How can a small protein cover a surface where greasy side chains lie right beside charged ones? This site on the bacterial ribosomal RNA large subunit methyltransferase H mixes leucine, methionine and tyrosine with arginines and acids. Burying nonpolar groups is generally favorable, while burying a charge is costly unless it finds a partner.

Target sequence: MKITFIVVGSLKASYYRDAVSDYFKRLSRYMRVDVVEVREAAGSIKMPVSDSLRKEAGRILEKVSTSDIVVACADSGKGFTSKGFSTFIEGQMSAGCKNLVFIVGGSYGLHPSVIEAAHTVLSLSRMTLPHDLARLVLFEQVYRAFTIIKGEPYSH

Starting minibinder, 68 residues: QDERANELLSLAEFFMEAIALFLARVDAGEVEESSMNQSSHDYLLDVFKELDKDKSGYITYGEFLRAN

Structure prediction before any mutation:
């Protein structure tokens, strides 16, 4: 199985970029991991937020295959314990999933069409997280899930 | 807990620990959930930067506890 992260826009703060890069390296030791960055459209003065999100959705959905299992991150989603999330990921591996896709939006979240296309909607916290923090938390939680699956201690 | 004082926390772990402590206080009725907002996240990042003096990207659990 491969994991693909589809992310909207770049991380601006070096602390977030360095931390996400570290989790990417750690995850790559367990399995093949790809990161697909789509351009952020939200925040343009010349475009309504809803139109920007629709453009982002188009860019996101172009990267998704019908054979992929898609997990979208949104506040409306299901919360997991760390163990529950590890069981979810391991269940996809056992079911023969070839590509597990995690989608995290930009500054204004995800267009409803992305949520509607997802097989699962994941909530990362009971609270709304800023998008940079949401991306960081997603990478950390996927890494933590693999430490549980492999029976390894969580490293720092 | 004191046994953990020298354990390292990354930025992600620091945020998740801070959020967990805050949510415990919400569940106990000590604070309202709305009191954590974007300013709170910006403040927590600044706290982490101040504690991470050597710019390693890590702080100790003891430092986290003293900041909270």
């Amino acid at each position: 199985m491969k994991i693909t992260f589809i992310v909207v826009g770049s991380l601006k703060a070096s602390y977030y970029r360095d931390a996400v890069s570290d989790y990417f390296k750690r995850l790559s030791r367990y399995m093949r991991v790809d990161v697909v960055e789509v351009r952020e459209a939200a925040g343009s003065i010349k475009m309504p937020v809803s139109d920007s999100l629709r453009k982002e959705a188009g860019r996101i959905l172009e990267k998704v295959s019908t054979s992929d299992i898609v997990v979208a991150c949104a506040d409306s989603g299901k919360g997991f314990t760390s163990k529950g999330f590890s069981t979810f990921i391991e269940g996809q591996m056992s079911a023969g999933c070839k590509n597990l896709v995690f989608i995290v939006g930009g500054s204004y979240g995800l267009h409803p069409s992305v949520i509607e296309a997802a097989h699962t909607v994941l909530s990362l916290s009971r609270m709304t997280l800023p998008h940079d923090l949401a991306r960081l938390v997603l990478f950390e939680q996927v890494y933590r899930a693999f430490t549980i699956i492999k029976g390894e201690p969580y490293s720092h | 807990q004191d046994e953990r004082a020298n354990e390292l926390l990354s930025l992600a772990e620091f945020f998740m620990e801070a959020i967990a402590l805050f949510l415990a206080r919400v569940d106990a009725g000590e604070v309202e959930e709305s009191s954590m907002n974007q300013s709170s996240h910006d403040y927590l990042l600044d706290v982490f930067k101040e504690l991470d003096k050597d710019k390693s990207g890590y702080i100790t659990y003891g430092e986290f506890l003293r900041a909270n």

All structures and binding effects here are model predictions, so experiments might show something different.

The binder's first helix lies against target L133, L136 and V137 and reaches target R126 and M127. Its second helix meets target P130 and Y15, and its strands meet target Y23, R26 and H156. Each candidate is made from the working design, the best so far, and compared with it. Residues belong to the binder unless marked as the target's.

Is the E13→Y, M16→V, F22→W, D27→Q variant predicted to be a stronger binder?

Prediction: No, it is far weaker, and its pose is uncertain. In the first helix, E13 rests against target Y154 and H156, M16 against target V137 and F22 against target M127, while D27 forms a salt bridge with target R126. Neutralizing that acid while reshaping the packing may be too disruptive.

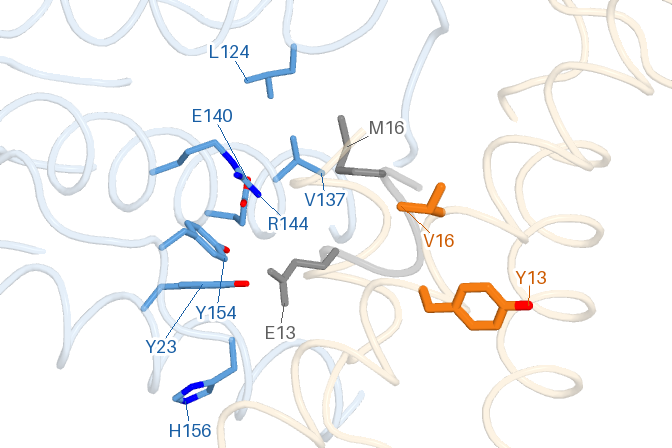
E13→Y and M16→V on the earlier pose near target V137, Y154 and H156, with old side chains gray, new ones orange and target residues blue. The close-ups each come from a single predicted structure, whose polar contacts are dashed; the text counts only contacts that most of the models share.

Do A12→L, L23→M and K49→R reduce the binder's modelled affinity for the target?

Prediction: Yes, affinity seems to fall sharply, and no reliable pose emerges. Beforehand, L23 touches target R126 and M127, and K49 touches target Y15. A12, in the first helix, fits against target Y23, L136 and E140, where leucine may be too bulky.

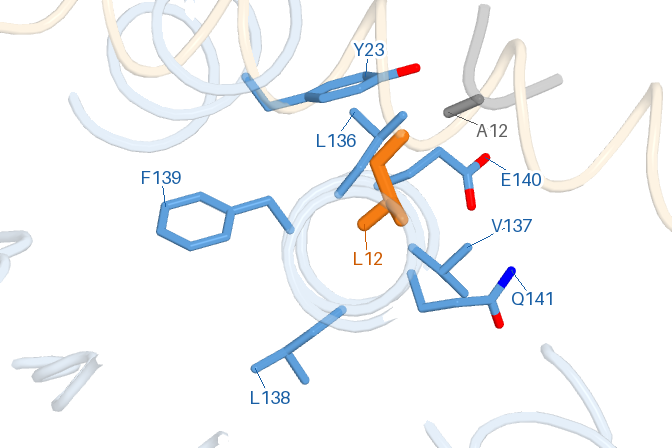
A12→L on the earlier pose, among target Y23, L136 and E140.

Where does the Y43→E, N68→Q variant land relative to the working design?

Prediction: Above it, and both edits are carried forward. Position 43 lies in the second helix and position 68 ends the chain. Neither touches the target consistently before or after, so the contacts do not explain the gain.

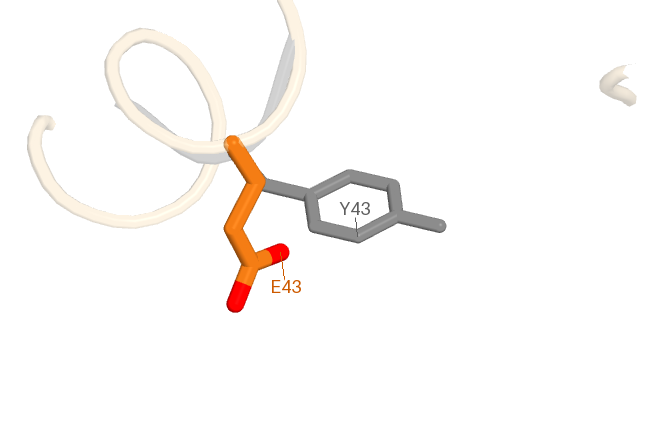
Y43→E, with no target residue near enough to draw.

Is the L8→Y, I19→H, Q38→V, H41→L variant expected to bind more strongly?

Prediction: No, much more weakly, and it cannot be placed with confidence. In the working design, strand residue L8 touches target H156 and makes a backbone hydrogen bond with it, I19 meets target M127, and Q38 and H41 meet target P130. Polar histidine may suit the methionine poorly, but any of these edits could contribute.

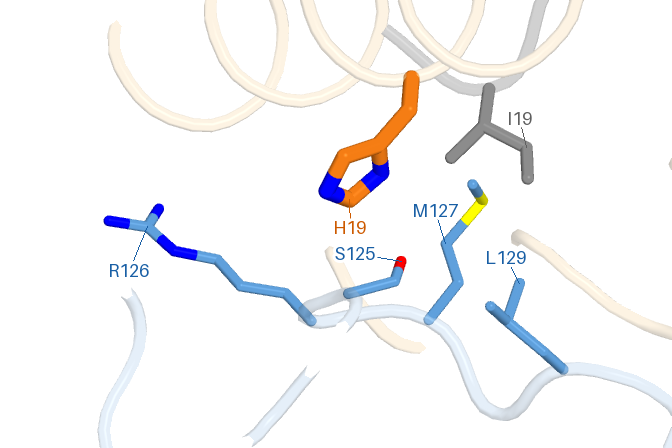
I19→H beside target M127 and L129.

Do A12→M, D27→W, L45→Y and Y58→H lower the computed affinity?

Prediction: Yes, it seems to drop steeply, leaving the pose in doubt. Tryptophan cannot replace D27's salt bridge to target R126, and histidine may not reproduce Y58's hydrogen bonds to target D22 and R26. Larger side chains may also crowd target L136 and E140 at position 12, and target Y15 at position 45.

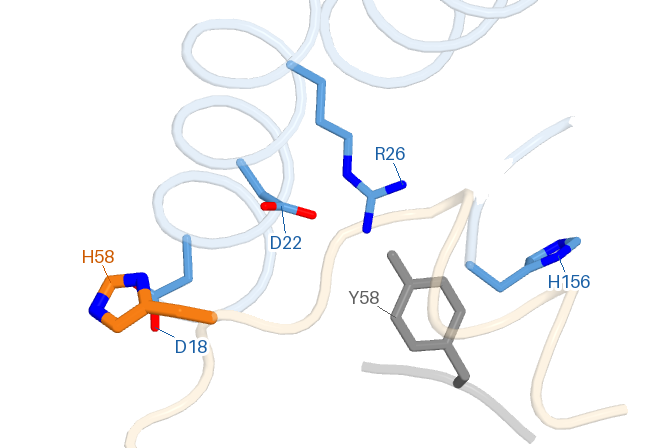
Y58→H on the earlier pose, near target D22, R26 and H156.

Where does the E13→W, L23→E, E33→L, L45→V variant stand against the working design?

Prediction: Far below it, with no dependable pose. Although near the like charge of target E140, the working design's E13 forms a salt bridge with target R144 and a hydrogen bond with target H156. Losing that acid is a plausible cause. However, L45 on target Y15 also changes, as do L23 on target R126 and M127 and loop residue E33, which grazes the same pair.

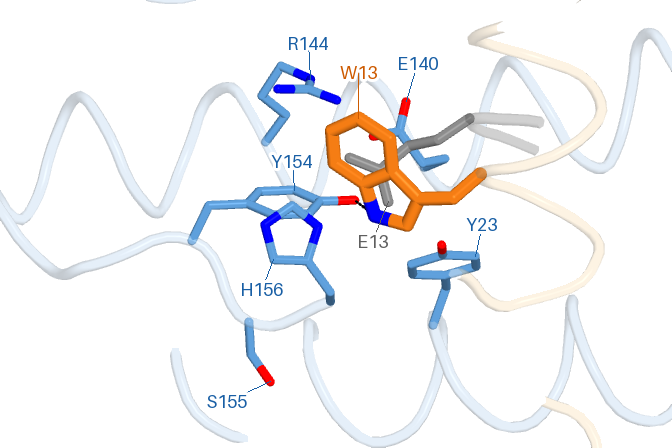
E13→W among target E140, R144, Y154 and H156.

Is the A5→G, L23→E, H41→F variant predicted to be a stronger binder?

Prediction: Yes, stronger, and it becomes the working design. In the second helix, F41 keeps histidine's contact with target P130 and adds target L133, suggesting that a nonpolar ring suits this patch. E23 lies against target R126 and M127 just as leucine does, and loop position 5 has no lasting contact either way. The new packing is an appealing explanation, though H41→F is not tested alone.

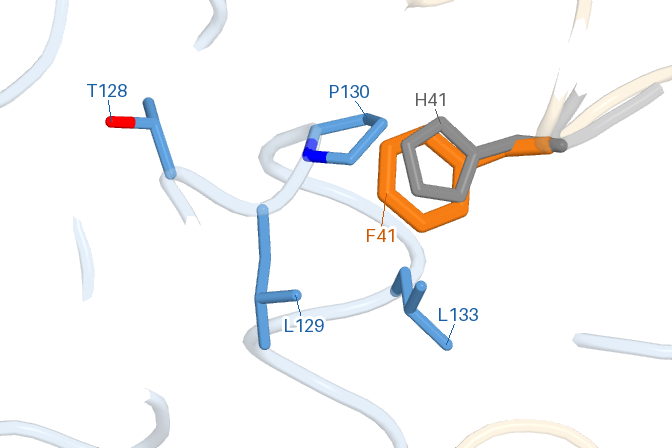
H41→F beside target P130 and L133.

Do S34→E and N37→D reduce the expected affinity?

Prediction: No, affinity seems steady, and the edits are not kept. Neither loop position engages the target steadily before or after, so the added acids probably remain in water.

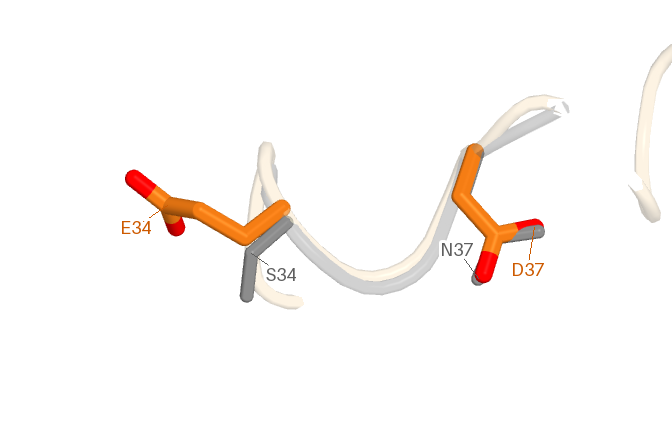
S34→E and N37→D, with no target residue in drawing range.

Where does the F15→M, A18→E, I19→V, S34→E variant land relative to the working design?

Prediction: Above it, so all four edits are kept. In the first helix, M15 retains target L133 but gives up phenylalanine's contact with target Y16, while the smaller V19 still reaches target M127. Positions 18 and 34 remain without steady contacts. Slimmer nonpolar side chains may let the helix settle more comfortably, but the contacts offer no clear cause.

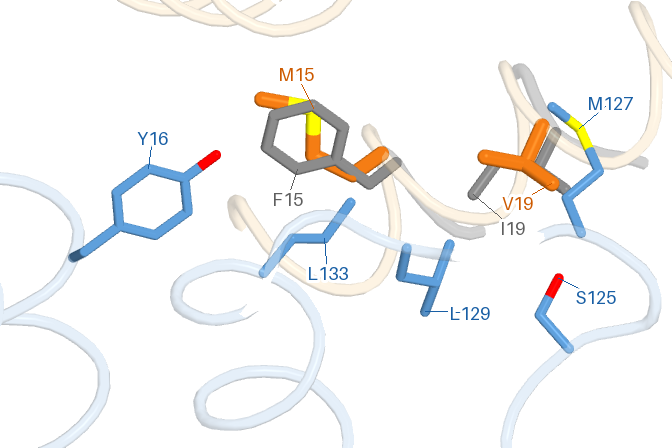
I19→V and F15→M near target Y16, M127 and L133.

Is the F48→D, K49→T, Y58→H variant modelled as a stronger binder?

Prediction: No, it is far weaker, and its placement is unresolved. F48 and K49 in the second helix both lie against target Y15, and short polar replacements would probably cover that ring poorly. The candidate also removes Y58, the strand residue that hydrogen-bonds to target D22 and R26.

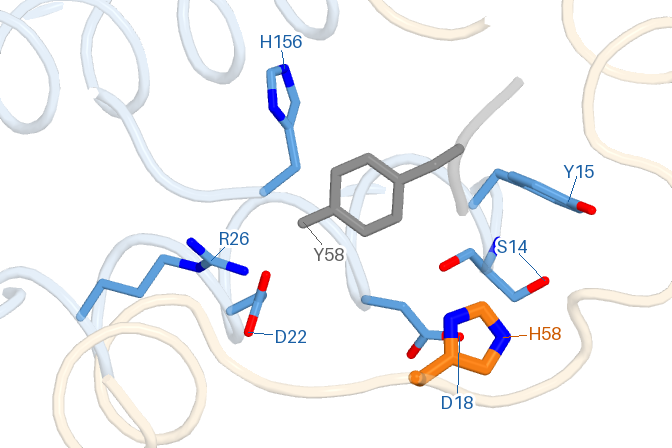
Y58→H on the earlier pose, with target Y15, D22, R26 and H156.

Do E23→L and E32→D reduce the computed affinity?

Prediction: No, it seems about the same, and the working design stays. Leucine and glutamate at position 23 both lie along target R126 and M127, which suggests that the charge matters little here. Loop position 32 has no stable contact in either form. F41 gains a contact with target M127, without evident net benefit.

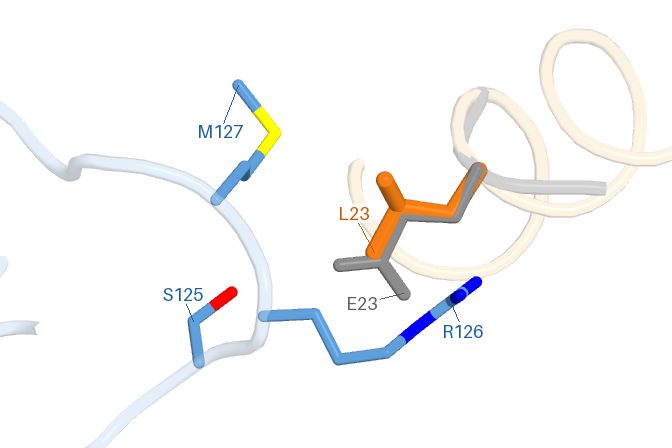
E23→L beside target S125, R126 and M127.

Where does the M15→F, E18→A, M36→F variant stand against the working design?

Prediction: Below it. F15 regains target Y16 alongside target L133, position 18 still lacks a steady partner, and F36 takes over methionine's loop contact with target M127. Elsewhere, D52 stops packing against target Y15. The stiffer rings may shift the fit, so an extra contact need not mean a better design.

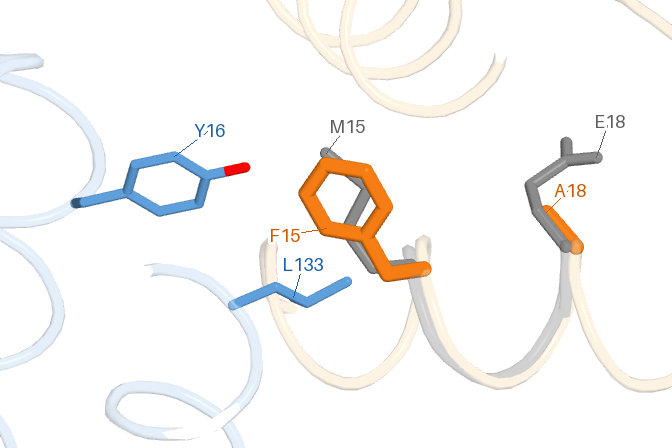
M15→F and E18→A, with target Y16 and L133.

Is the L11→F, E13→L variant expected to be a stronger binder?

Prediction: No, it is weaker. F11 keeps leucine's contacts with target Y15, Y16 and L136. L13 still touches target Y154 and H156, but loses the salt bridge to target R144 and the hydrogen bond to target H156. Nearby, L8 lets go of target H156 and S10 loses its hydrogen bond to target Y23. These losses seem to outweigh both the relief of repulsion from target E140 and new packing by A12, M16 and V19.

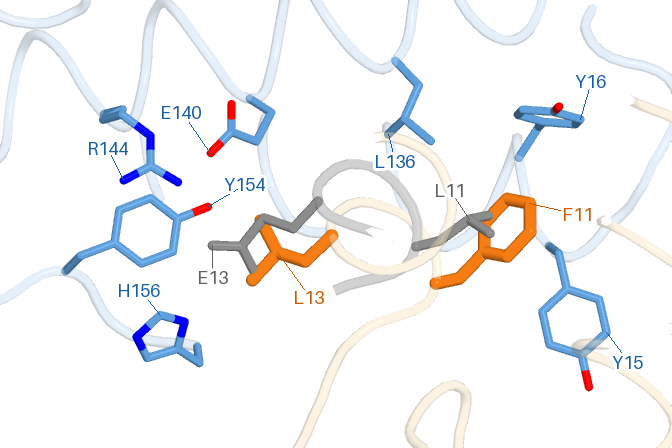
E13→L and L11→F among target Y15, Y16, R144 and H156.

Do M15→W and L45→D lower the modelled affinity?

Prediction: Yes, it seems to fall greatly, with no trustworthy pose. Tryptophan may be too large for M15's place against target L133. Aspartate would put a charge where L45 covers the ring of target Y15. Either change could be responsible.

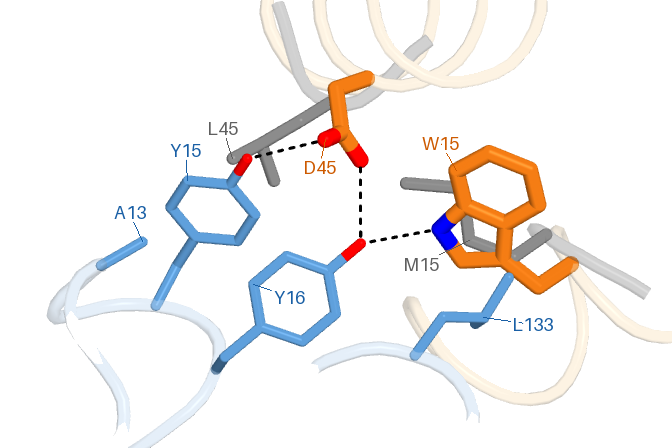
L45→D and M15→W near target Y15, Y16 and L133.

Where does the D27→E, D52→M variant land relative to the working design?

Prediction: Far below it. E27 preserves the salt bridge to target R126, and E23 gains one as well. In the loop, M52 still touches target Y15 but lacks aspartate's hydrogen bond to it. L11 also loses target Y15, and Y58 loses its hydrogen bond to target D22. This pattern points toward position 52, without isolating it.

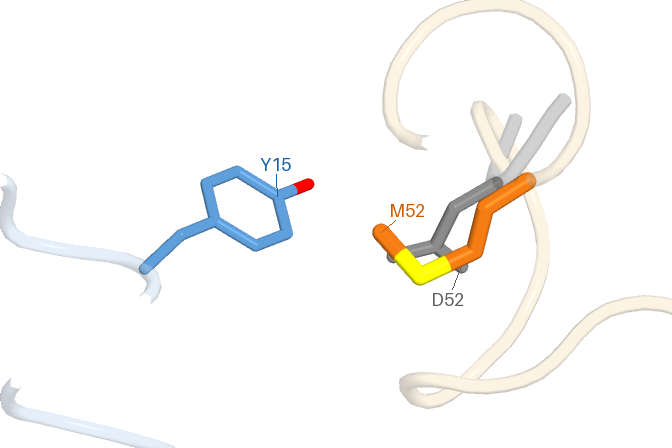
D52→M beside target Y15.

Is the M36→E, D52→S variant predicted to bind more strongly?

Prediction: No, far more weakly. E36 stays against target M127, but brings a charge to a nonpolar neighbor. S52 only grazes target Y15, with no hydrogen bond, and Y58 again loses its bond to target D22. New bonds from E23 to target R126 do not compensate. Both replacements of D52 suggest that its carboxylate helps hold the tyrosine.

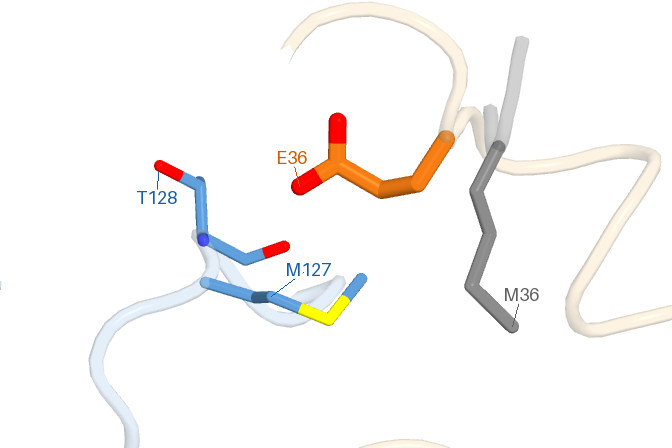
M36→E beside target M127 and T128.

Do M36→A and Q38→L reduce the expected affinity?

Prediction: Yes, affinity seems to decrease. Loop position 36 loses steady contact with target M127, probably because alanine is too short. Position 38, in the second helix, loses target P130 despite becoming more hydrophobic. Either loss could matter.

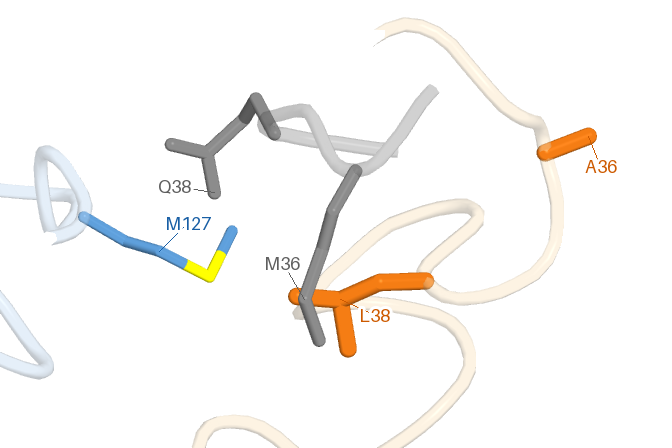
Q38→L and M36→A near target M127, with the old binder laid onto the new pose.

Where does the L8→V, F41→I variant stand against the working design?

Prediction: Below it. V8 still touches target H156, but the backbone hydrogen bond is gone, as is Y58's bond to target D22. I41 keeps target P130 and L133, while V19 gains target L129 and E33 gains target M127. Side chains that branch close to the backbone may preserve packing yet disturb hydrogen-bond geometry.

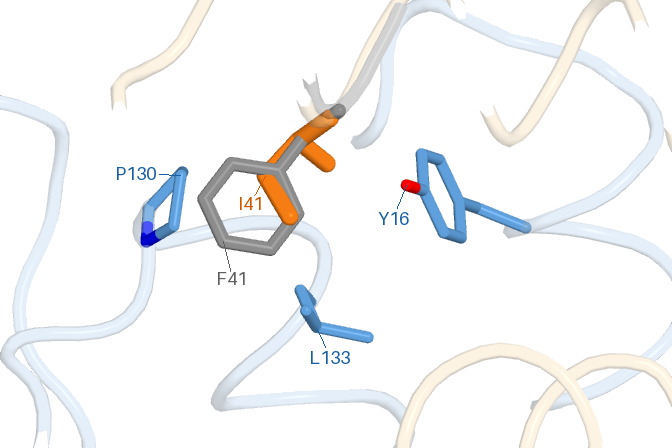
F41→I near target Y16, P130 and L133.

Is the Q38→F, F48→L, K49→F variant modelled as a stronger binder?

Prediction: No, it is much weaker, and its position on the target is unclear. These second-helix edits replace Q38 at target P130, and F48 and K49 at target Y15. Every new side chain is nonpolar, which suggests that greasiness alone cannot substitute for shape.

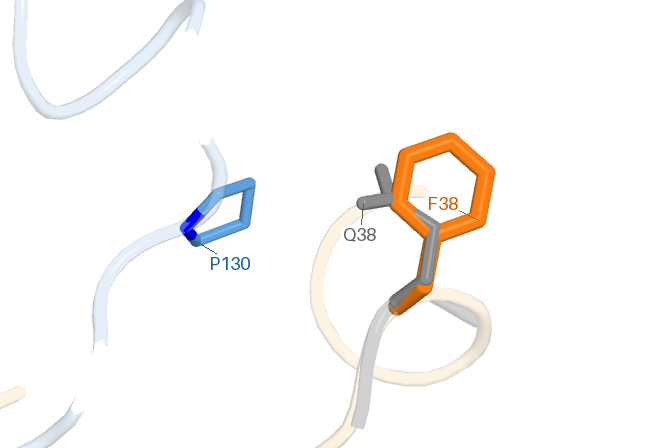
Q38→F on the earlier pose, beside target P130.

The best design overall is the working design that carries A5→G, F15→M, A18→E, I19→V, L23→E, S34→E, H41→F, Y43→E and N68→Q. It is predicted to be far better than the start, and its interface is modelled with confidence.

Final sequence: QDERGNELLSLAEFMMEEVALFEARVDAGEVEEESMNQSSFDELLDVFKELDKDKSGYITYGEFLRAQ

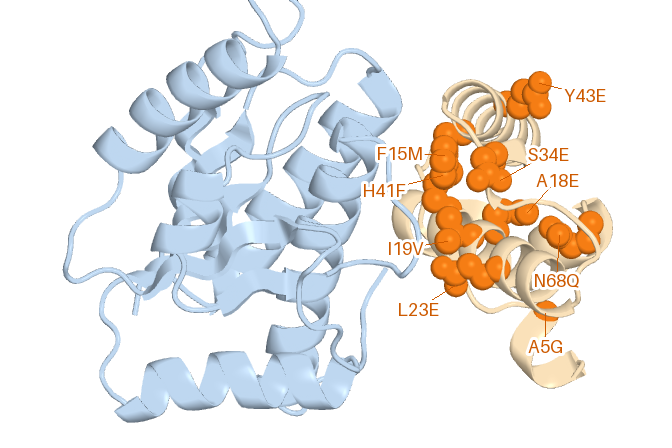
The final complex, with the target pale blue, the binder pale orange and side chains that differ from the start as orange spheres.

Against this target, the predictions favor closely fitted nonpolar side chains along the first helix: L11 at target Y15, Y16 and L136, a small A12 at target L136 and E140, flexible M15 at target L133, and M16 at target L129 and V137. V19, F22 and M36 cover target M127. In the second helix, Q38 meets target P130, aromatic F41 spans target P130 and L133, and L45, F48 and K49 gather around target Y15.

They also favor polar partners around that core: E13 for target R144 and H156, an acid at position 27 for target R126, D52 for target Y15, Y58 for target D22 and R26, S10 for target Y23, and L8's backbone hydrogen bond with target H156. Position 23 accepts leucine or glutamate. Because the edits come in groups, these preferences are inferences. The predictions argue against bulk at positions 12 and 15, acids at 36, 45 and 48, and trading hydrogen bonds or salt bridges for extra hydrophobic surface.